The binder in this study covers a largely hydrophobic surface on a glyoxalase-like domain containing protein from Bacillota. The patch is built mostly from beta strands, which present methionines, valines and a tryptophan, with polar residues around the rim.

Target sequence: MILVKQLTPNLMVNNVNETVNFYQNTLGFELVMSVPQEGIFNWAMVQWGQVSLMFQERENIIAEYPRLKDTPLGGGLTFYIKVDDVNSLYKKINQQVNIVFDLHNTFYGGTEFAIEDINGFILTFAGDNEANV

The starting design is a minibinder of 68 residues: SPEEFPLETLPMGVVASAAIQLLDAWRANGRSIKSQVFPANEDQVIKAEVDDKGRVTVKLIRKEDAGQ

In silico complex, binder last:
């Protein structure tokens, strides 16, 4: 049996340092690693709980995967991120981010909101319906 | 101290794999495992370390130096 262990998206971005700053200082991710360790990053990894994301500078990743040269940033995918207290996350960050879909209850019993990051990637943060008491 | 080589000579997937594996071991063992060695290529290994906050640092070194 083949067991799949983990998926870690690697996002093409214009500026890795600025992207890390947004994810760390605005959203709440922690910088786990960067290359180089100091200065201008070509690549970085951030983590929050069980969620890891990577960012790679556009020209750097195109050198590895030339087919990406015509791919717009933020296009073609969105992220759905489960959190255990989506209401508290919303209250913490909503005035600091570009809200795409405001906090709302879903027909399938959840509560969620969506943001657009500084590169155009859409992130939906979702919690189970915990009753808004 | 072992000679360190530029990490930029490795695919970022290799570097990411080492960091993720160390972080998984660190969390699974009550944060007691703080260092691991991973293959990088024929002659070199990645020596990875994690601090108390979960920040990973790595060095690219010769295999012969990994036992120091």
């Amino acid at each position: 049996m083949i067991l799949v262990k983990q998926l870690t998206p690697n996002l093409m971005v214009n500026n890795v340092n600025e992207t890390v700053n947004f994810y760390q200082n605005t959203l709440g991710f922690e910088l786990v690693m960067s290359v180089p360790q100091e200065g201008i990053f070509n690549w970085a990894m951030v983590q929050w709980g069980q969620v890891s994301l990577m960012f790679q500078e556009r020209e750097n990743i195109i050198a590895e995967y030339p087919r990406l040269k015509d791919t717009p940033l933020g296009g073609g995918l969105t992220f759905y991120i489960k959190v255990d207290d989506v209401n508290s996350l919303y209250k913490k960050i909503n005035q600091q981010v570009n809200i795409v879909f405001d906090l709302h209850n879903t027909f399938y019993g959840g509560t969620e909101f969506a943001i657009e990051d500084i590169n155009g990637f859409i992130l939906t943060f979702a919690g189970d319906n915990e009753a808004n008491v | 101290s072992p000679e360190e080589f530029p990490l930029e000579t490795l695919p970022m997937g290799v570097v990411a794999s080492a960091a993720i594996q160390l972080l998984d071991a660190w969390r699974a063992n009550g944060r007691s495992i703080k260092s691991q060695v991973f293959p990088a290529n024929e002659d070199q290994v990645i020596k990875a370390e994690v601090d108390d906050k979960g920040r990973v640092t790595v060095k690219l070194i010769r295999k012969e130096d990994a036992g120091q």

The binder lays its first helix across the patch, pairs its third strand with the target's backbone at V32, and rests a loop near its N-terminus against the target's V35. Each design below makes one swap in the running best, which begins as this sequence. All the structures and effects on binding come from computer prediction, and none has been measured in a laboratory.

## Design 1: R27M

The binder's R27, in the first helix, hydrogen bonds to the target's Q47. Which is predicted to bind more tightly, the R27M variant or the running best?

Result: Neither; they look equivalent. Methionine gives up the hydrogen bond and finds no stable contact of its own, which suggests that the bond contributes little. The starting design stays in place.

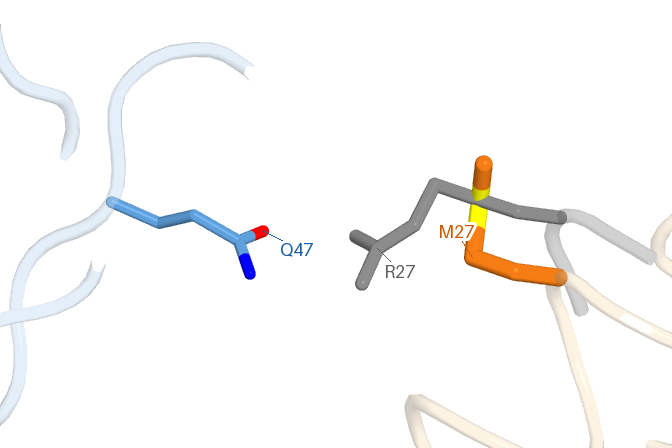
R27M beside the target's Q47, with the old side chain in gray, the new one in orange and target residues in blue. Here and below, any dashes link polar atoms that lie close in one sampled model; the discussion ignores those that don't recur across predictions.

## Design 2: G13R

G13, early in the same helix, has no side chain and no lasting contact with the target. What does G13R do to the modelled interaction?

Result: It tightens it, and G13R is carried forward. The arginine forms a salt bridge with the target's E64, and its backbone hydrogen bonds to that residue too. The binder's P11 now rests against E64 and its D24 bonds to the target's Q6, though its L23 leaves the target's V32. Pairing opposite charges probably helps anchor this end of the helix.

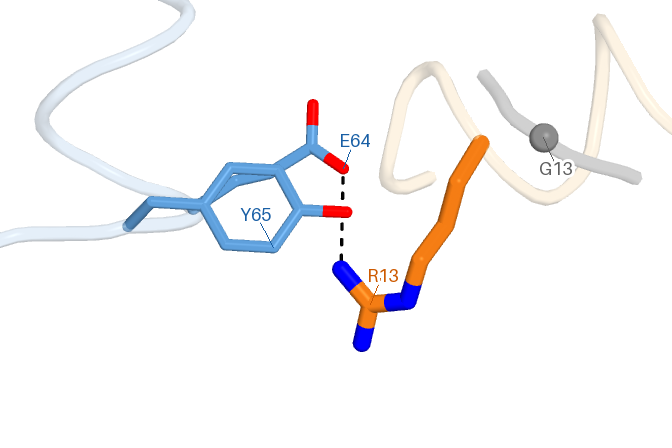
G13R with the target's E64 and Y65.

## Design 3: M12F

Next door, the binder's M12 sits against the target's V35, W43 and Q56, and its backbone hydrogen bonds to E64. Should M12F count as a predicted gain-of-binding variant?

Result: No, it loses binding in the model and is dropped. Phenylalanine keeps those side-chain neighbors and adds the target's N42, but the backbone bonds from binder positions 12 and 13 to E64 disappear, as do the recent P11 and D24 contacts. The binder's R13 picks up the target's Y65, and L23 returns to V32. The rigid ring may shift the helix where flexible methionine lets it settle.

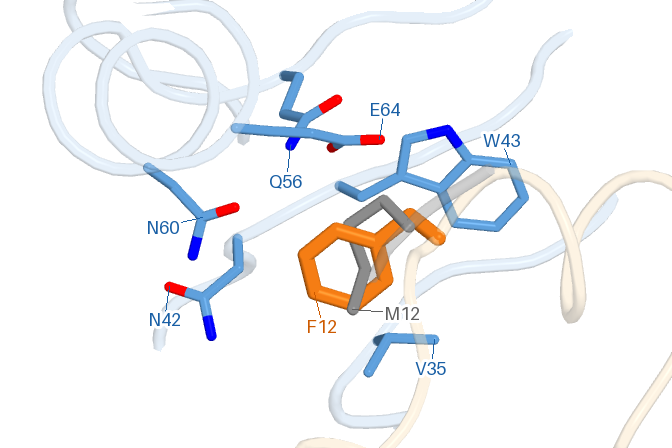
M12F among the target's V35, N42, W43, Q56, N60 and E64.

## Design 4: E8D

E8, in the binder's N-terminal loop, leans on the target's V35 and P36. Is E8D expected to be a gain-of-affinity swap?

Result: No, predicted affinity is unchanged, and E8 stays. Aspartate keeps the charge but is shorter, and it only grazes the target's V35 and N42. The glutamate's packing appears to be dispensable.

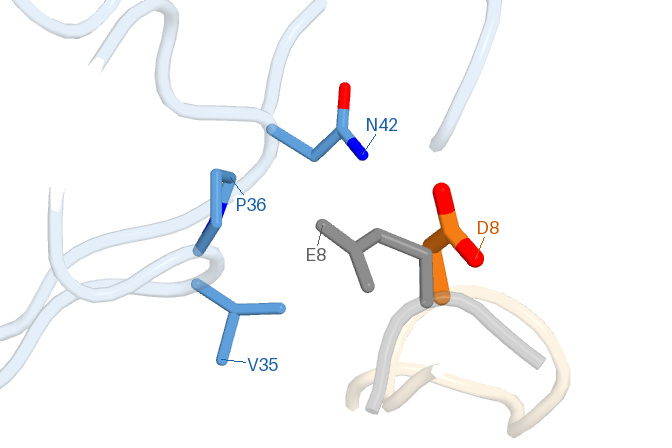
E8D near the target's V35, P36 and N42.

## Design 5: A19V

The binder's A19, midway along the first helix, only brushes the target's M33. Is predicted binding worse or better with A19V?

Result: Better, and A19V joins G13R in the running best. Valine reaches the target's M45, while the binder's R55 loses its hold on the target's L31 and V32. A slightly larger hydrophobic side chain probably fills room that alanine leaves empty among the target's methionines.

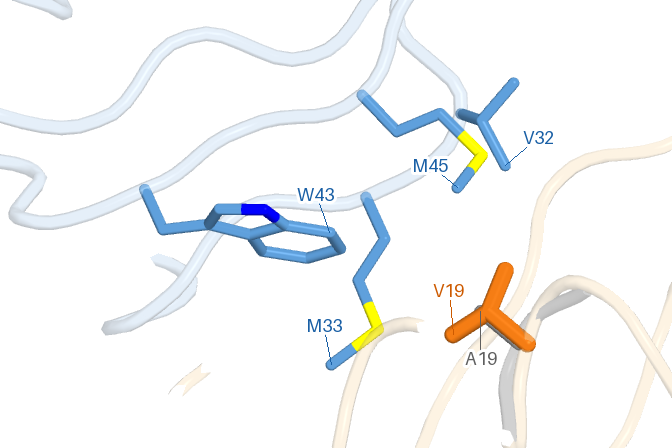
A19V with the target's V32, M33, W43 and M45.

## Design 6: P39D

P39 lies in the binder's first strand and has no regular partner on the target. Does P39D help or harm predicted binding?

Result: Neither, really, so the proline stays. Aspartate makes no lasting contact either. The binder's R55 settles back against the target's L31 and V32 with no evident benefit.

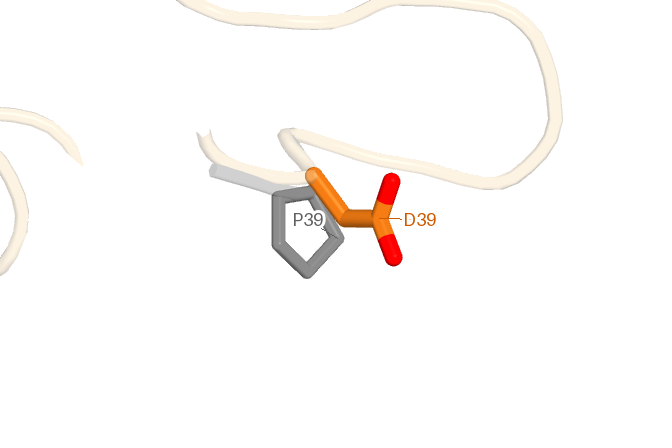
P39D, with no target residue close enough to draw.

## Design 7: R55Y

In the running best, R55 on the binder's third strand is only just in touch with the target's L31 and V32. Which does the model expect to bind more tightly, the R55Y variant or the running best?

Result: The running best does, and it keeps R55. Tyrosine rests against L31, and the target's M33 trades contact with the binder's V15 for contact with V19. These small shifts do not clearly explain the loss.

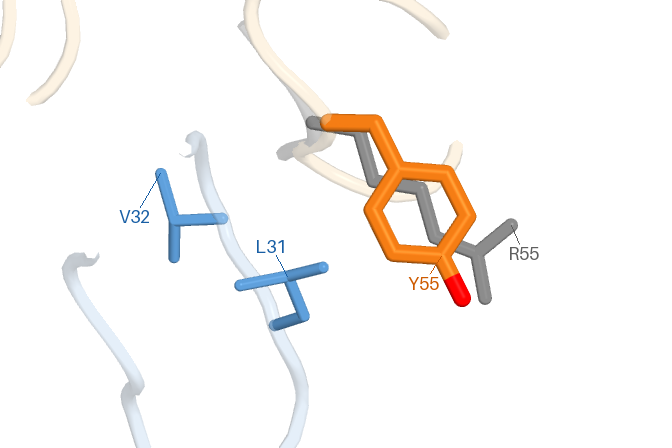
R55Y beside the target's L31 and V32.

## Design 8: V58R

Further along that strand, the binder's V58 lies against the target's M33. What does V58R do to the predicted interaction?

Result: It loosens it, and the swap is discarded. Arginine keeps the M33 contact and hydrogen bonds to the target's Q37 and the backbone of S34. The binder's V15 and V19 also gain contacts, with V35 and M33 respectively. Placing a charge beside a hydrophobic patch may cost more than these additions repay.

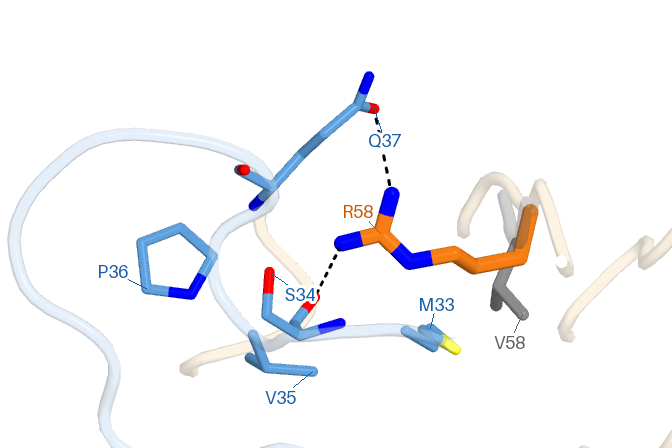
V58R along the target's M33, S34, V35, P36 and Q37.

## Design 9: A16V

A16, in the binder's first helix, nestles against the target's W43 and M54. Should A16V be considered a gain-of-binding variant in the model?

Result: No, predicted binding falls sharply, and alanine stays. Valine touches the same residues, but the binder's V15 loses the target's M33 and W43, and V19 loses M45. The space seems to fit little more than a methyl group, so a branched side chain probably props the helix away from the surface.

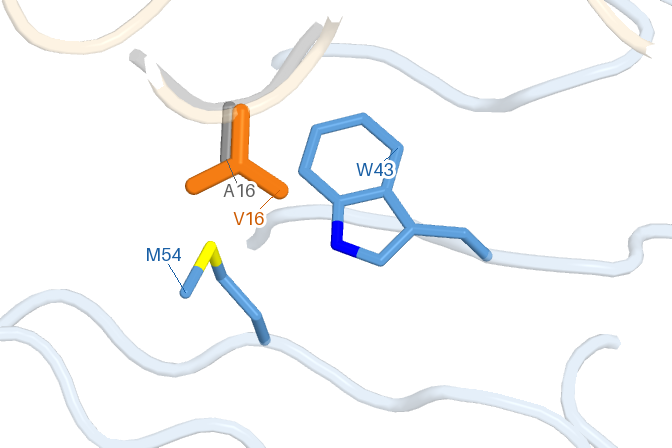
A16V against the target's W43 and M54.

## Design 10: V15I

The binder's neighboring V15 contacts the target's M33 and W43. Is V15I a gain-of-affinity swap, as computed?

Result: No, predicted affinity holds level, and V15 remains. Isoleucine keeps both partners and also reaches the target's V35. There is apparently room for the extra carbon, but little reward for it.

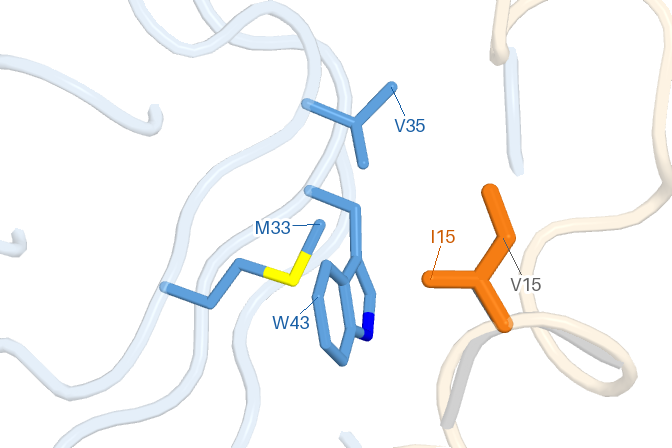
V15I with the target's M33, V35 and W43.

## Design 11: T57Q

T57, on the binder's third strand, makes only glancing contact with the target's Q37. Is modelled binding worse or better with T57Q?

Result: Neither; it is unchanged, and T57 is kept. Glutamine is longer but still only skims Q37, so this side chain probably plays little part in the interface.

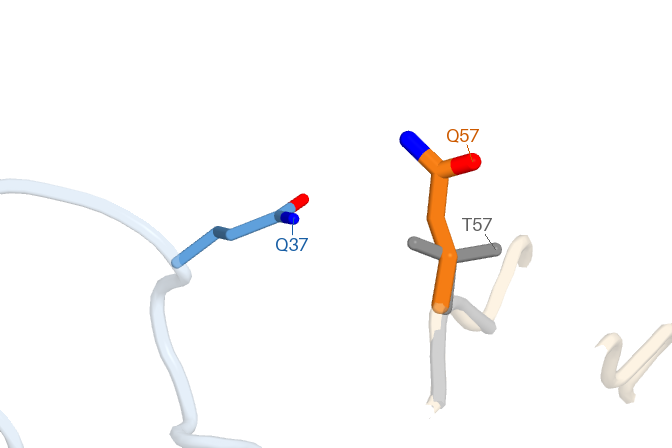
T57Q near the target's Q37.

## Design 12: L7F

Back in the binder's N-terminal loop, L7 rests on the target's V35. Does L7F help or harm the binding that the model predicts?

Result: It harms predicted binding badly, and leucine stays. Phenylalanine still meets V35, but the binder's E8 comes off the target's V35 and P36, and V15 loses M33. The binder's R55 regains the target's L31 and V32, which does not compensate. The broad ring likely fits poorly and displaces the loop.

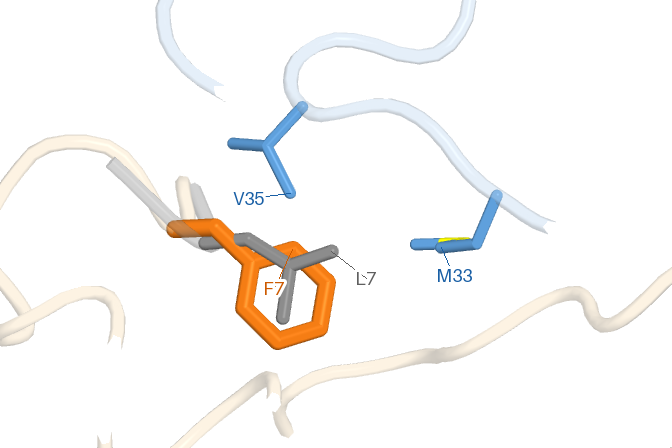
L7F beside the target's M33 and V35.

## Design 13: V58M

The binder's position 58 still holds valine, in contact with the target's M33. Which is predicted to bind more tightly, the V58M variant or the running best?

Result: The V58M variant, which becomes the running best with G13R+A19V+V58M. Methionine keeps the M33 contact, and its backbone hydrogen bonds to the target's Q37. The binder's V15 gains the target's V35, while I20 loses T8. Arginine is also long and also reached Q37, so the likely difference is that methionine offers its reach without bringing a charge next to M33.

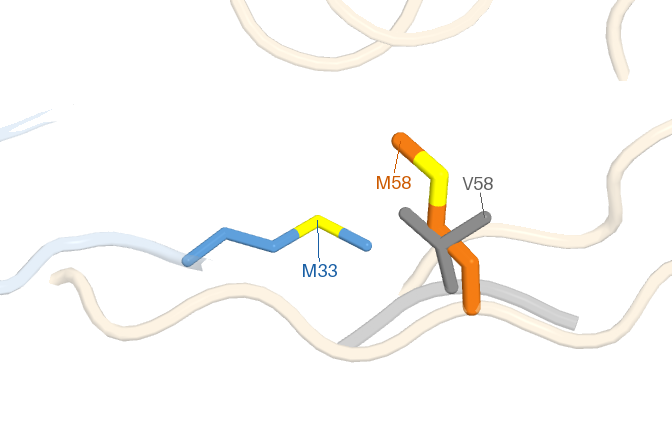
V58M against the target's M33.

## Design 14: V56M

The binder's V56 pairs backbone to backbone with the target's V32 and lies against both V32 and M33. What does V56M do to the computed interaction?

Result: Nothing notable; the predicted interaction holds, and V56 stays. Methionine preserves the pairing and the packing. The binder's V19 adds a contact with the target's W43, and R27 bonds to the backbone of the target's G49, without visible benefit. Either side chain probably serves because the strand pairing is made by the main chain.

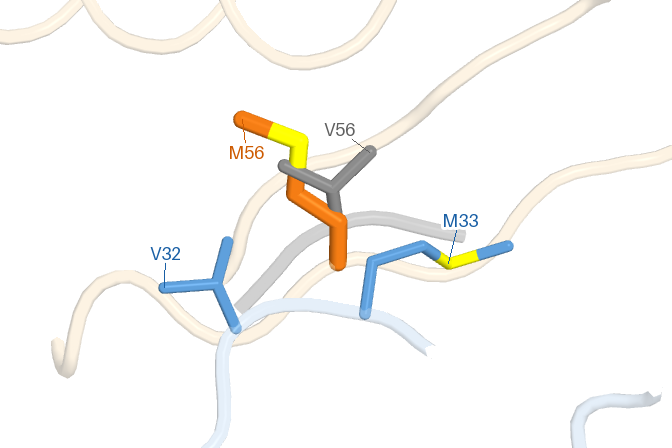
V56M with the target's V32 and M33.

## Design 15: L7K

In the current running best, the binder's L7 touches the target's V35 and Q37. Should L7K be considered a predicted gain-of-binding variant?

Result: No, it loses a great deal of binding in the model and is rejected. Lysine leaves both partners and only grazes the target's N42. The binder's F5 moves onto V35, while its E8 loses V35 and P36 and its V15 loses V35. Taken with L7F, this suggests that the loop's seating depends on both the shape and the hydrophobicity of leucine.

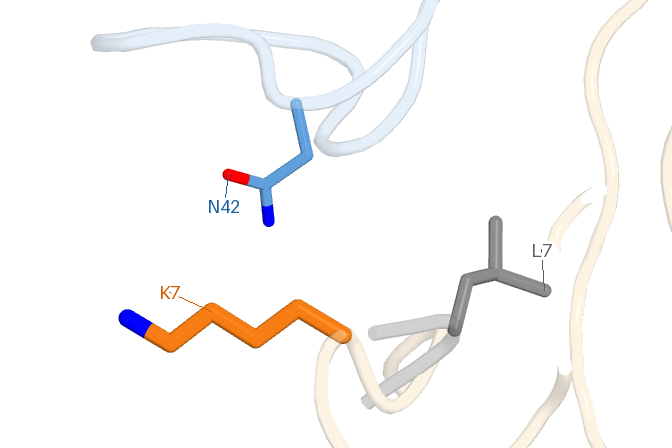
L7K near the target's N42, with the old binder laid onto the new pose.

## Design 16: R27E

The binder's R27 still hydrogen bonds to the target's Q47. Is the charge reversal R27E predicted to be a gain-of-affinity swap?

Result: No, modelled affinity is unchanged, and arginine stays. Glutamate loses the bond and forms no lasting replacement. Positive, neutral and negative side chains all fare alike here, which points to a peripheral position.

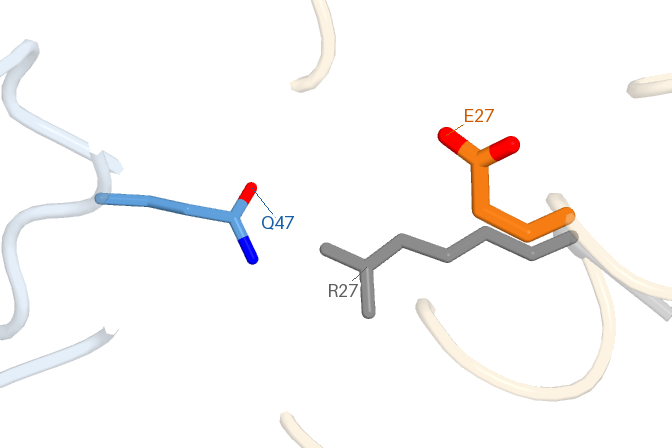
R27E beside the target's Q47.

## Design 17: S32K

The binder's S32 sits in a loop and has no consistent contact with the target. Is predicted binding worse or better with S32K?

Result: Neither; it is unchanged, and S32 is kept. Lysine finds no partner either, presumably because it stays out in the solvent.

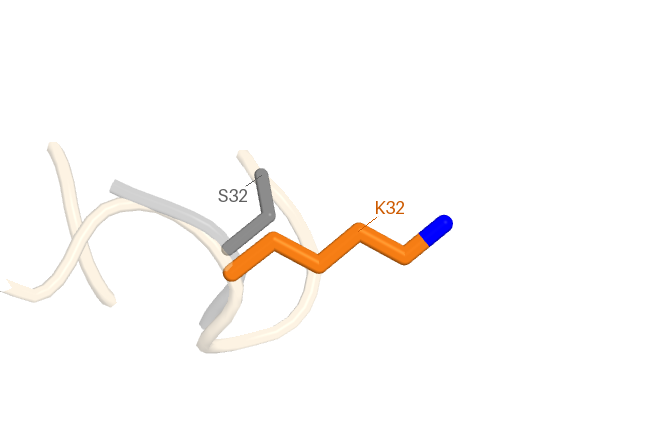
S32K, with no target residue within drawing range.

## What the target wants

The best design overall is G13R+A19V+V58M. It is predicted to bind far better than the starting design, and the model is confident about its interface.

Final sequence: SPEEFPLETLPMRVVASAVIQLLDAWRANGRSIKSQVFPANEDQVIKAEVDDKGRVTMKLIRKEDAGQ

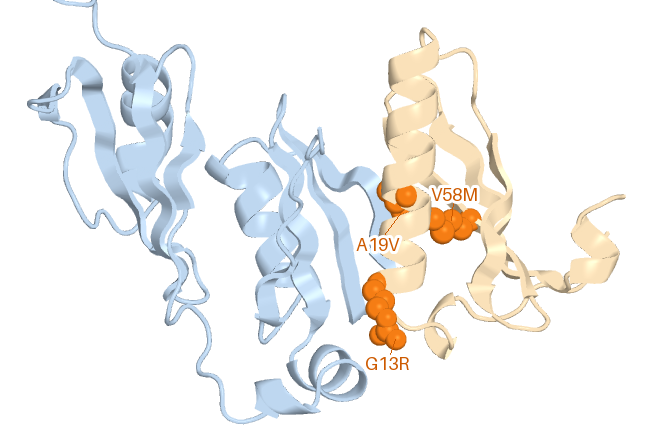
The whole final complex, with the target in pale blue, the binder in pale orange and the side chains that differ from the start as orange spheres.

The predictions favor a closely fitted hydrophobic face over the target's M33, V35, W43, M45 and M54. On the binder's helix, that means flexible methionine at 12, valine or isoleucine at 15, a small alanine at 16 and valine at 19, with I20 also resting on M45. At the rim, they favor arginine at binder position 13, opposite the target's E64.

On either side of the helix, the models prefer leucine at binder position 7, against the target's V35, and a third strand that pairs with the target's V32. That strand accepts valine or methionine at 56 and does best with methionine at 58. Binder positions 8, 27, 32, 39 and 57 tolerate the swaps tried and show no predicted gain from them.

The predictions argue against extra bulk at 16, aromatic rings at 7, 12 and 55, and positive charge at 7 or 58. A new contact alone is a poor guide: several swaps that add one lower predicted binding, so check whether the neighboring residues stay seated and whether the side chain's chemistry suits its surroundings.